Client: Which surface does the binder cover? The target is the HAD superfamily hydrolase Cof from Mycoplasmatota, possibly just one domain of it, and the design is a 93-residue minibinder.

Target: MTNKWAIFSDVDGTIYPFPEKQLTQVNINKIEELNQKGVPFILNTGNPPYQKIQRLADQFKSPYIVCSNGALVFDNFAKKTIFIEKMPLSEVKKIWEVSNITNSPLYYFGTDKYYFKDMPKQWHDFLVEFCEYDQFITHGEIVDDIHKIEVYGESEVIERFYAEAMKHDIDLNIINLKTHIEITKKGVSKASGMRWVCENAFNMSVEQAMAIGDSPNDISMLEAAGYSYAMDNADKLTKSKAKYYTSDVRQNGLAEAIDDYLYRSDFELKRAVSQRGKQK

Starting binder: DDDDDDDDEKVLKLLKELIEEVQKKADKDDKAEDRRFLYLLFYLYFQLQAHKKHDPDTFKRYKKELKDILKRFQKRYGNNVNVKDVLRYLHKE

Predicted complex (target, then binder):
């Protein structure tokens, strides 16, 4: 089966509001319609393949998940990682040094094991309980199997870490999201993850894909996809980078965008067929 | 203008104090309501302090959410001095 359509969706603030996580029946029904039509619905998330993300993909019958901002592709039917962009160990060691210099806590993610360094109990409890971070093995040592690092803390901690990191010659993506810092291998983005799935799993171009999101880490996939939608609850910069807008996450903007994408893609298909016939 | 900045700093400071108070209560009695309130307050503090300098629209939006959360828990926390003080500064706009 050749997929002509595929949908790549951010989760928090796009599929459901965060932290409430209230998934509406309208969005559930729309995604079920996609399954009936054979249109893949693929999560594209900053999260590693946590149990919560796997359960959500199970509910949507999604075969793949783009995880860790594109650093990892998870085959959700097989329950295994099929693509990973690990950071070079030498660069991970530099992040460890910056953490020591600034007394900044880290989460860092291996293929199957998740670690933390110097994380205060309140922050850890919050992320485990409220954000459903799971599978942490506890304070670990540096290992040569890390694809993403996160720095959490108050604004002063975040800015201190970021400023110190910029003084070092570090060849990684270091993204200051103000609430936390996300670190991945150079060249990794939600766009690179989406492209990998399109090319390697679906044999299709990103020009035929839909992307939808609500935050700055979605911008890369919104720019790269042929059809892109920003949620009404997105920030101004993110909105400016999408080709189309849709309603707020609490107003079923995802379902609205899916309908619009299916209409637009079908129209382009009919136009191409008509033009081919005229050339005869 | 300057008064709004001072009020916002007072909201953050009082919210931090409220979080510490609710943390102690939740650790002591381990009630689901106290833990839920604690985590929502911590989430809102996290968002507010991160966006105060860089994204006034997002900051204002989270102030509205904070007001809603404080009112949602008024049955259990309505007489709390820190809750009242935070609401007072939020109502000044």
């Amino acid at each position: 089966m050749t997929n002509k359509w595929a949908i790549f969706s951010d989760v928090d603030g796009t599929i459901y509001p965060f932290p409430e996580k209230q998934l509406t029946q309208v969005n559930i029904n729309k995604i079920e319609e996609l399954n009936q039509k054979g249109v893949p619905f693929i999560l594209n998330t900053g999260n590693p393949p946590y149990q919560k993300i796997q359960r959500l993909a199970d509910q949507f019958k999604s075969p793949y998940i783009v995880c860790s901002n594109g650093a990892l592709v998870f085959d959700n039917f097989a329950k295994k990682t099929i693509f990973i962009e690990k950071m070079p160990l030498s660069e991970v060691k530099k992040i460890w040094e910056v953490s020591n210099i600034t007394n900044s806590p880290l989460y860092y993610f291996g293929t199957d094991k998740y670690y933390f360094k110097d994380m205060p109990k309140q922050w850890h409890d919050f992320l485990v309980e409220f954000c459903e971070y799971d599978q942490f093995i506890t304070h670990g040592e540096i290992v040569d199997d890390i694809h993403k690092i996160e720095v959490y803390g108050e604004s002063e901690v975040i800015e201190r870490f970021y400023a110190e990191a910029m003084k070092h010659d570090i060849d990684l993506n270091i993204i200051n999201l103000k609430t936390h810092i996300e670190i991945t291998k150079k060249g990794v983005s939600k766009a690179s993850g989406m492209r990998w799935v399109c090319e390697n799993a679906f044999n299709m171009s990103v020009e035929q894909a839909m992307a939808i999101g609500d935050s700055p880490n979605d911008i890369s996939m919104l720019e790269a996809a042929g059809y892109s939608y920003a949620m009404d609850n997105a920030d101004k910069l993110t909105k400016s980078k999408a080709k189309y807008y849709t309603s707020d996450v609490r107003q079923n903007g995802l379902a609205e965008a899916i309908d619009d994408y299916l209409y637009r893609s079908d129209f382009e298909l009919k136009r191409a067929v008509s033009q081919r016939g005229k050339q005869k | 203008d300057d008064d709004d900045d001072d009020d916002d700093e007072k909201v953050l400071k009082l919210l931090k104090e409220l979080i510490e108070e609710v943390q102690k209560k939740a650790d002591k009695d381990d009630k689901a309501e106290d833990r839920r309130f604690l985590y929502l307050l911590f989430y809102l503090y996290f968002q507010l302090q991160a966006h105060k300098k860089h994204d006034p629209d997002t900051f204002k939006r989270y102030k509205k959410e904070l007001k809603d959360i404080l009112k949602r828990f008024q049955k259990r926390y309505g007489n709390n001095v820190n809750v009242k003080d935070v609401l007072r500064y939020l109502h000044k706009e």

Consultant: It covers an aromatic-rich helix, including W123, F126 and F130, and nearby loops bearing F18, P19, E154 and T179. The binder's second helix makes most of the contacts. Every structure and binding outcome here is computed, with nothing measured. Each round mutates the reference, meaning the best binder so far.

Client: Round 1 is Y43W, A50Q and H54Q. The binder's Y43 rests on the target's F18, P19, F126 and F130, A50 meets K178 and T179, and H54 grazes K178. Is this a stronger or weaker candidate?

Consultant: Weaker, the prediction suggests. W43 loses the target's F130, Q50 loses K178, and the binder's Y45 lets go of E154. The larger side chains may shift the second helix.

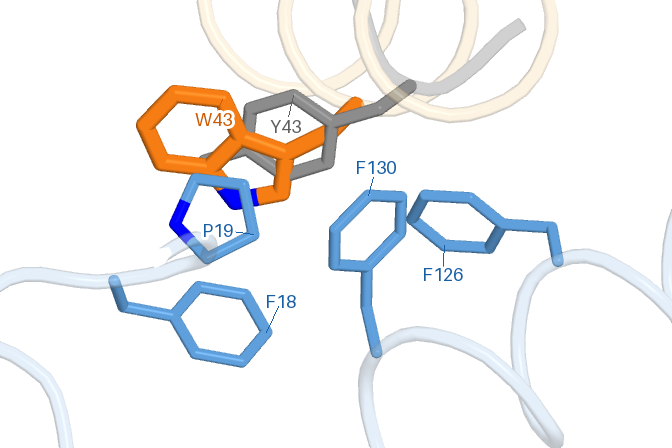
Y43W beside the target's F18, P19, F126 and F130, with old side chains gray, new ones orange and target residues blue. Here and below, any dashes link polar atoms that lie close in one sampled model; the text goes by what most predictions agree on, which may be fewer bonds.

Client: Round 2 tries Y39R, F42Y and Q49N on the second helix. Y39 lies against the target's F126, E129 and F130, F42 against Q122, W123 and F126, and Q49 against E154 and S155. Does this weaken or strengthen binding?

Consultant: It weakens predicted binding. R39 forms a salt bridge with the target's E129 but leaves F126, Y42 keeps only F126, and N49 preserves its contacts. The new charge pair probably cannot repay the lost packing.

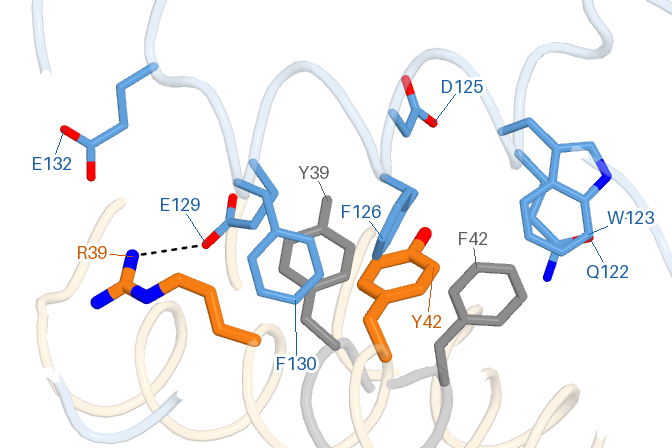
F42Y and Y39R near the target's Q122, W123, F126, E129 and F130.

Client: In round 3, I19 and R36 skim the target's Q122 and F130 respectively, and Y45 hydrogen-bonds to E154. Gain, loss or no change from I19L, R36F and Y45K?

Consultant: A predicted loss. F36 settles on the target's F130, and L19 has no lasting contact. K45 pairs with E154, but the binder's K16 and Q49 lose their hold there, perhaps because the lysines compete for one carboxylate.

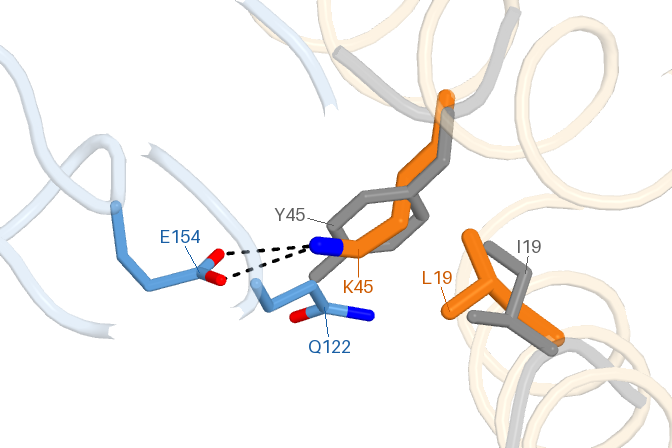
Y45K and I19L with the target's Q122 and E154.

Client: Round 4 brings L40N, F42W and A50G. L40 touches the target's F130, F42 its aromatic helix, and A50 the K178 loop. Is this a downgrade?

Consultant: Yes, a large predicted downgrade, with no dependable model of the complex. Lost hydrophobic contact, tryptophan's bulk or glycine loosening the helix could each contribute.

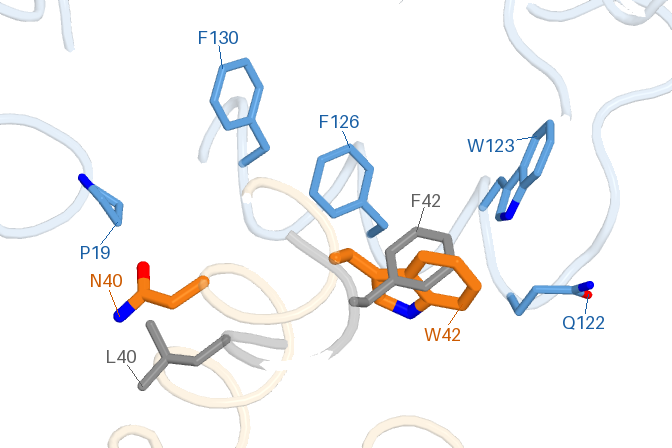
F42W and L40N near the target's P19, W123, F126 and F130.

Client: Round 5 has R36I, A50D and R61W. R36 brushes the target's F130, A50 abuts T179, and R61, on the third helix, hydrogen-bonds to N233's backbone. Stronger or weaker?

Consultant: Much weaker, it seems, and the prediction cannot place the binder reliably. Burying aspartate at position 50 could be costly, though the effects are inseparable.

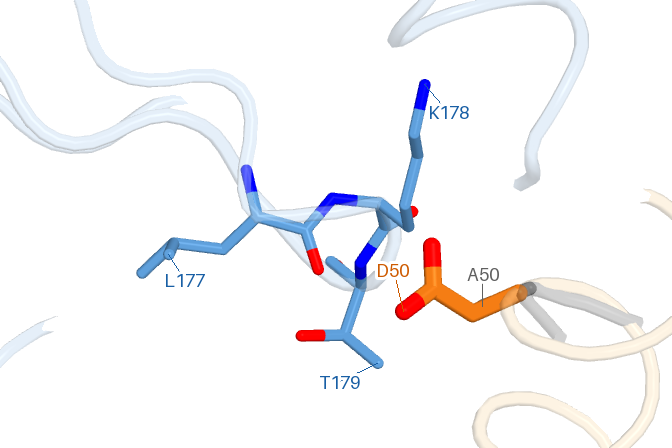
A50D, laid onto the earlier design's pose, beside the target's L177, K178 and T179.

Client: Round 6 combines F42M, Y45R and A50I, whose original residues meet the target's aromatic helix, E154 and the K178 loop respectively. Does binding weaken or strengthen?

Consultant: It weakens sharply in the prediction, leaving no trustworthy arrangement. One possibility is that branched isoleucine is too large for alanine's space.

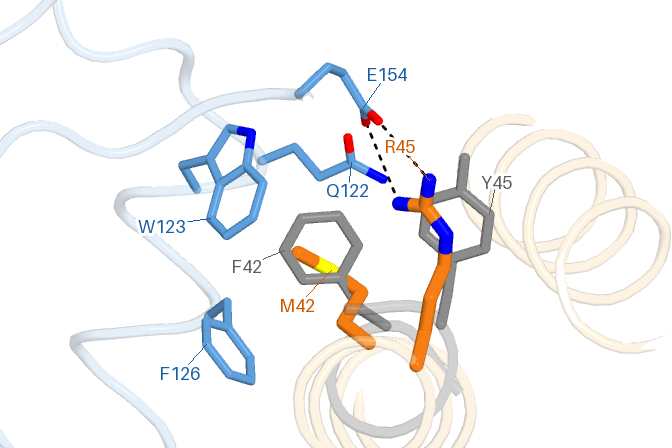
F42M and Y45R with the target's Q122, W123, F126 and E154.

Client: For round 7, I19 is just within reach of the target's Q122, F42 lies on W123 and its neighbors, and H54, in a loop, grazes K178. Gain, loss or no change from I19S, F42Q and H54Q?

Consultant: A computed loss, with the binder's placement uncertain. Making both 19 and 42 polar may remove too much hydrophobic surface.

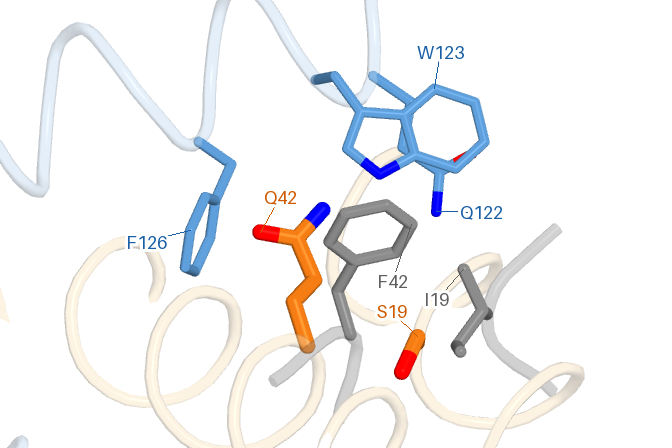
F42Q and I19S near the target's Q122, W123 and F126.

Client: Round 8 is F42I, A50Q and H51L. F42 contacts the target's aromatic helix, A50 sits against T179, and H51 only brushes it. Should we consider this a downgrade?

Consultant: Yes, a steep one by prediction. No reliable interface emerges to explain it, although glutamine at 50 also accompanies the loss in round 1.

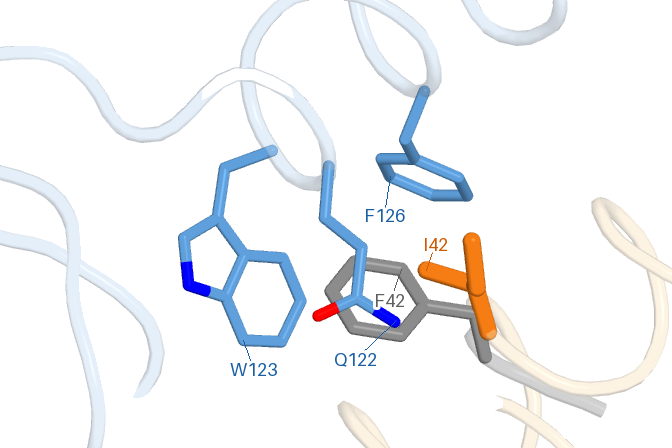
F42I beside the target's Q122, W123 and F126.

Client: Round 9 makes L40E, F42Y and A50H, where the old residues touch the target's F130, aromatic helix and K178 loop respectively. Stronger candidate or weaker?

Consultant: Far weaker, it appears, without a convincing modelled complex. Glutamate beside a hydrophobic patch and a ring in alanine's place are both plausible liabilities.

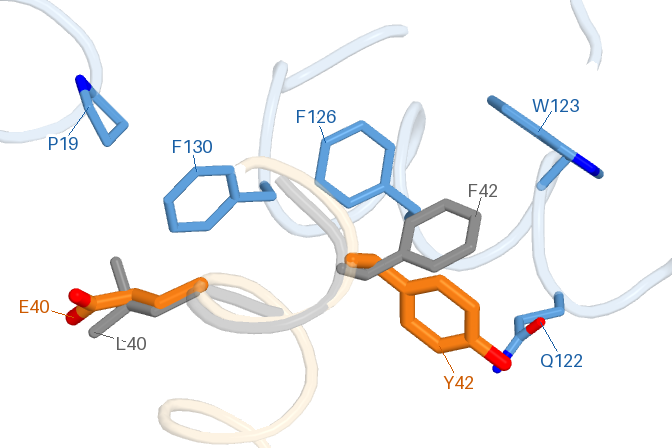
F42Y and L40E, laid onto the earlier design's pose, near the target's P19, W123, F126 and F130.

Client: Round 10 tries L12V, R61Y and D68R. L12, on the first helix, and D68, on the third, have no lasting contacts, while R61 bonds to the target's N233. Does this weaken or strengthen binding?

Consultant: It strengthens predicted binding, and all three mutations enter the reference. R68 forms a salt bridge with the target's E20, and the binder's F46 gains F126. Y61 trades N233 for a glancing contact with R250, while V12 stays clear. The charge reversal facing E20 is a plausible cause.

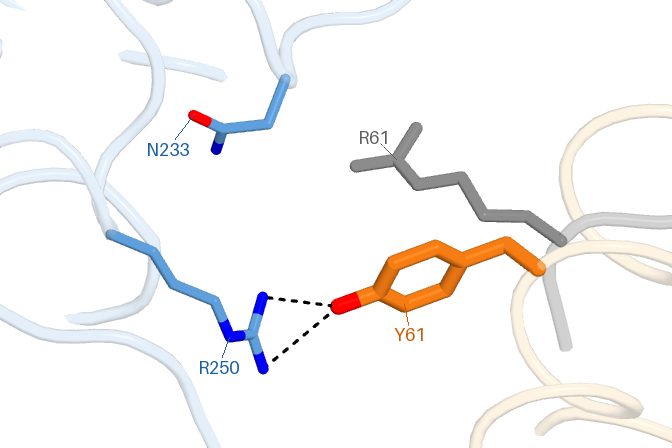
R61Y with the target's N233 and R250.

Client: In round 11, R36 has no stable partner, F42 covers the target's Q122, W123 and F126, and Q47 skims T179. Gain, loss or no change from R36K, F42T and Q47H?

Consultant: A predicted loss. K36 remains unengaged and T42 reaches only the target's F126. H47 meets T179 as the binder's F46 loses it. The binder's Q23 switches from Q122 to D125 and D27 pairs with K121, but these apparently cannot offset thinner central packing.

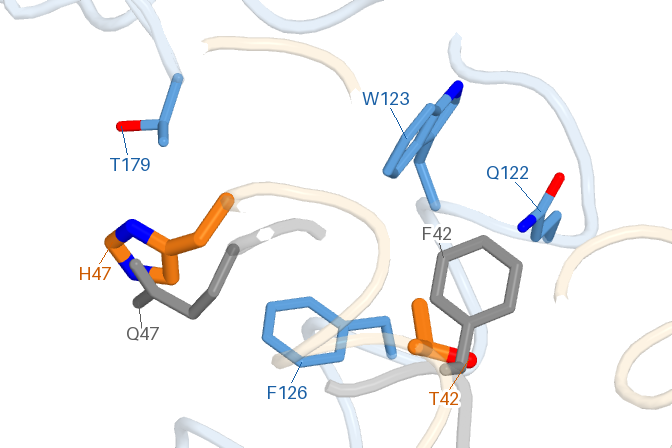
F42T and Q47H near the target's Q122, W123, F126 and T179.

Client: Round 12 has Y39E, F42S and Q49F. Y39 and F42 lie along the target's aromatic helix, and Q49 hydrogen-bonds to S155's backbone. Is it a downgrade?

Consultant: Yes, a severe computed one, with no credible placement. Two binder rings disappear, E39 may repel the target's E129, and phenylalanine's side chain cannot supply the hydrogen bond.

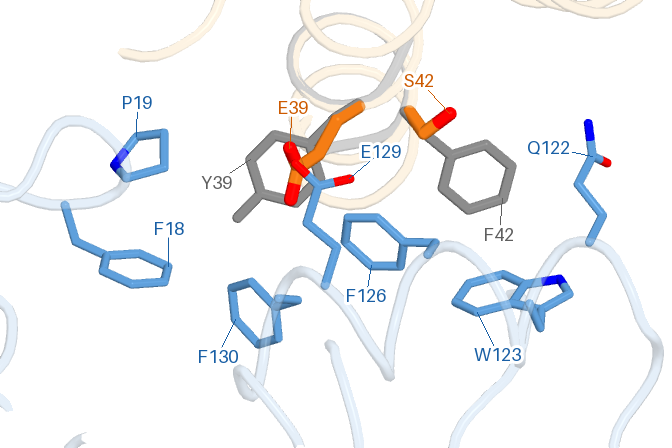
Y39E and F42S, laid onto the earlier design's pose, near the target's W123, F126, E129 and F130.

Client: Round 13 is R36K, F46M and Q49E. R36 is unengaged, F46 nestles among the target's W123, F126, Y152 and T179, and Q49 meets E154 and S155. Stronger or weaker?

Consultant: Stronger, the prediction indicates, so this becomes the reference. M46 keeps all but the target's Y152, E49 adds a hydrogen bond to S155's side chain, and the binder's L40 reaches P19. K36 still has no partner. Flexible methionine may fit more easily, and glutamate is a good hydrogen-bond acceptor.

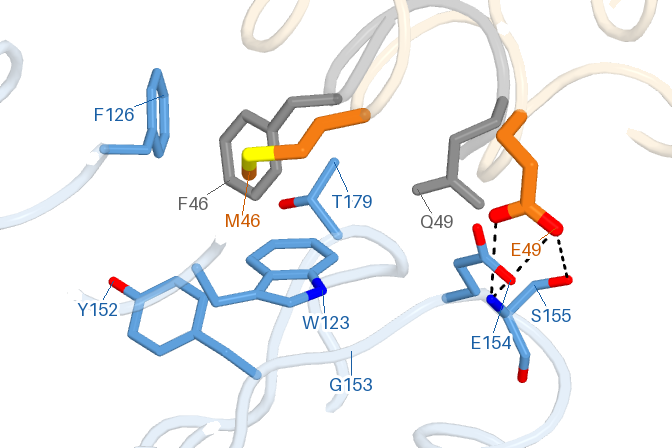
F46M and Q49E among the target's W123, F126, Y152, E154, S155 and T179.

Client: Round 14 makes I19V, F42T and Y45Q. I19 grazes the target's Q122, F42 covers Q122, W123 and F126, and Y45 bonds to E154. Does binding weaken or strengthen?

Consultant: It strengthens in the model, and these mutations are carried forward. V19 rests on the target's Q122, Q45 hydrogen-bonds to it, and T42 keeps phenylalanine's partners. The binder's Q23 and D27 engage D125 and K121, though E49 loses its extra bond. Since F42T also appears in round 11's loss, threonine probably needs suitable neighbors, with smaller side chains together letting the helices approach.

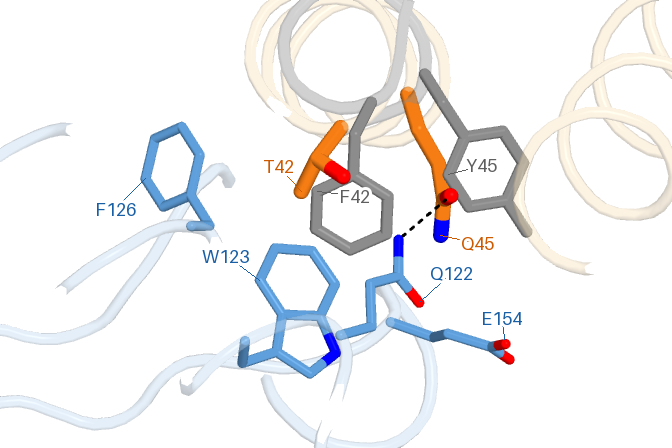
F42T and Y45Q with the target's Q122, W123, F126 and E154.

Client: In round 15, D27 pairs with the target's K121, M46 lies among W123, F126, Y152 and T179, and E49 bonds to S155 beside the like-charged E154. Gain, loss or no change from D27Q, M46N and E49K?

Consultant: A large predicted loss. Q27 disengages, and N46 only skims the target's W123 and T179. K49 pairs with E154, but loses S155, and the binder's K16 salt bridge disappears. Short, polar asparagine probably fills the hydrophobic site poorly.

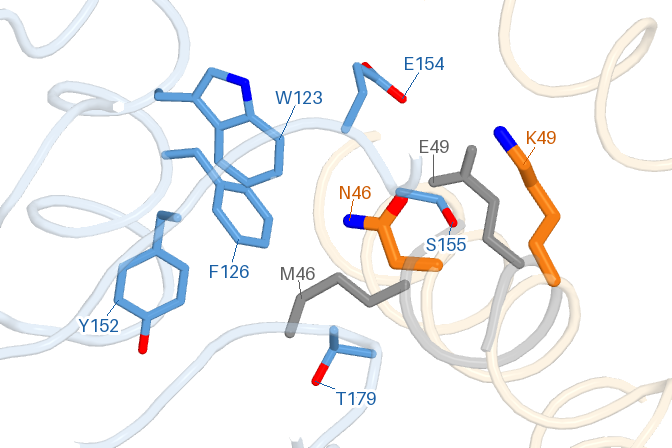
M46N and E49K near the target's W123, F126, Y152, E154, S155 and T179.

Client: Round 16 combines Y43M, E49R and R72A. Y43 rests on the target's F18 and P19, E49 bonds to S155, and R72, on the third helix, pairs with E20. Is this a downgrade?

Consultant: Yes, a major one by prediction, even though M43 adds the target's F126 and F130. R49 hardly reaches S155, A72 loses E20, and the binder's K16 again loses E154. Those missing polar links likely outweigh the extra packing.

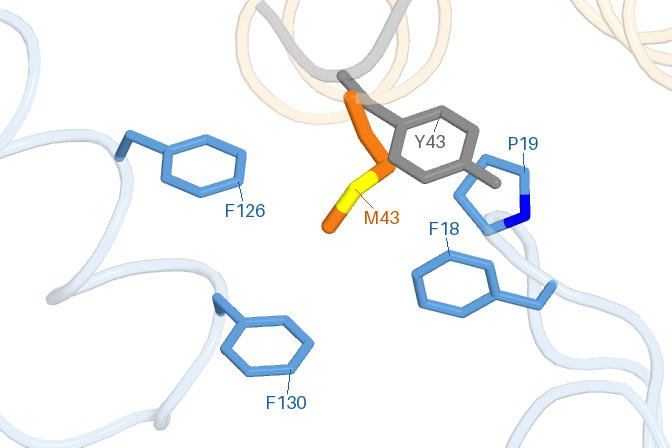
Y43M beside the target's F18, P19, F126 and F130.

Client: Round 17 tries L44Y, Q47H and T58Q. L44 and T58 have no regular contacts, and Q47 brushes the target's T179. Stronger or weaker?

Consultant: Neither; predicted binding seems about equivalent, so the reference stays. Y44 grazes the target's P19, H47 leans on T179, and Q58 remains unengaged. These peripheral contacts apparently add little.

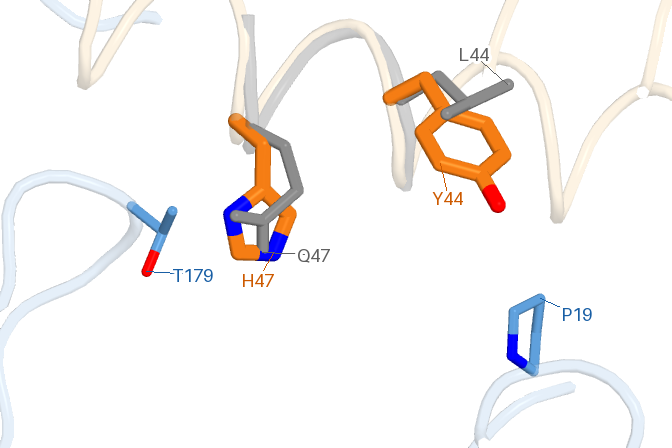
Q47H and L44Y with the target's P19 and T179.

Client: Which design is best overall?

Consultant: The round 14 design, predicted to be far better than the start, with a confidently modelled interface. It carries L12V, I19V, R36K, F42T, Y45Q, F46M, Q49E, R61Y and D68R.

Final binder: DDDDDDDDEKVVKLLKELVEEVQKKADKDDKAEDRKFLYLLTYLQMQLEAHKKHDPDTFKYYKKELKRILKRFQKRYGNNVNVKDVLRYLHKE

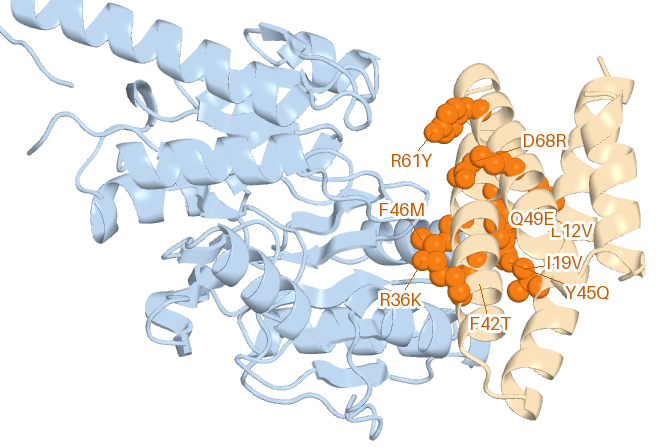
The final complex, with the target pale blue, the binder pale orange and side chains that differ from the start as orange spheres.

Client: What does this target want from a binder?

Consultant: The predictions favor a hydrophobic center on the second helix: Y39, L40 and Y43 over the target's F18, P19, F126 and F130 patch, methionine at 46 against W123, and alanine at 50 against T179. Threonine suits 42 in company with V19 and Q45 around the target's Q122.

At the rim, they favor binder K16 facing E154, Q23 facing D125, D27 facing K121, R35 facing E129, R68 and R72 facing E20, and an acceptor such as E49 for S155's backbone.

They disfavor replacing A50, making 39, 40 or 46 strongly polar, and putting positive charge at 45 or 49, which may compete with K16. Because mutations always come in groups, each single-position preference remains an inference.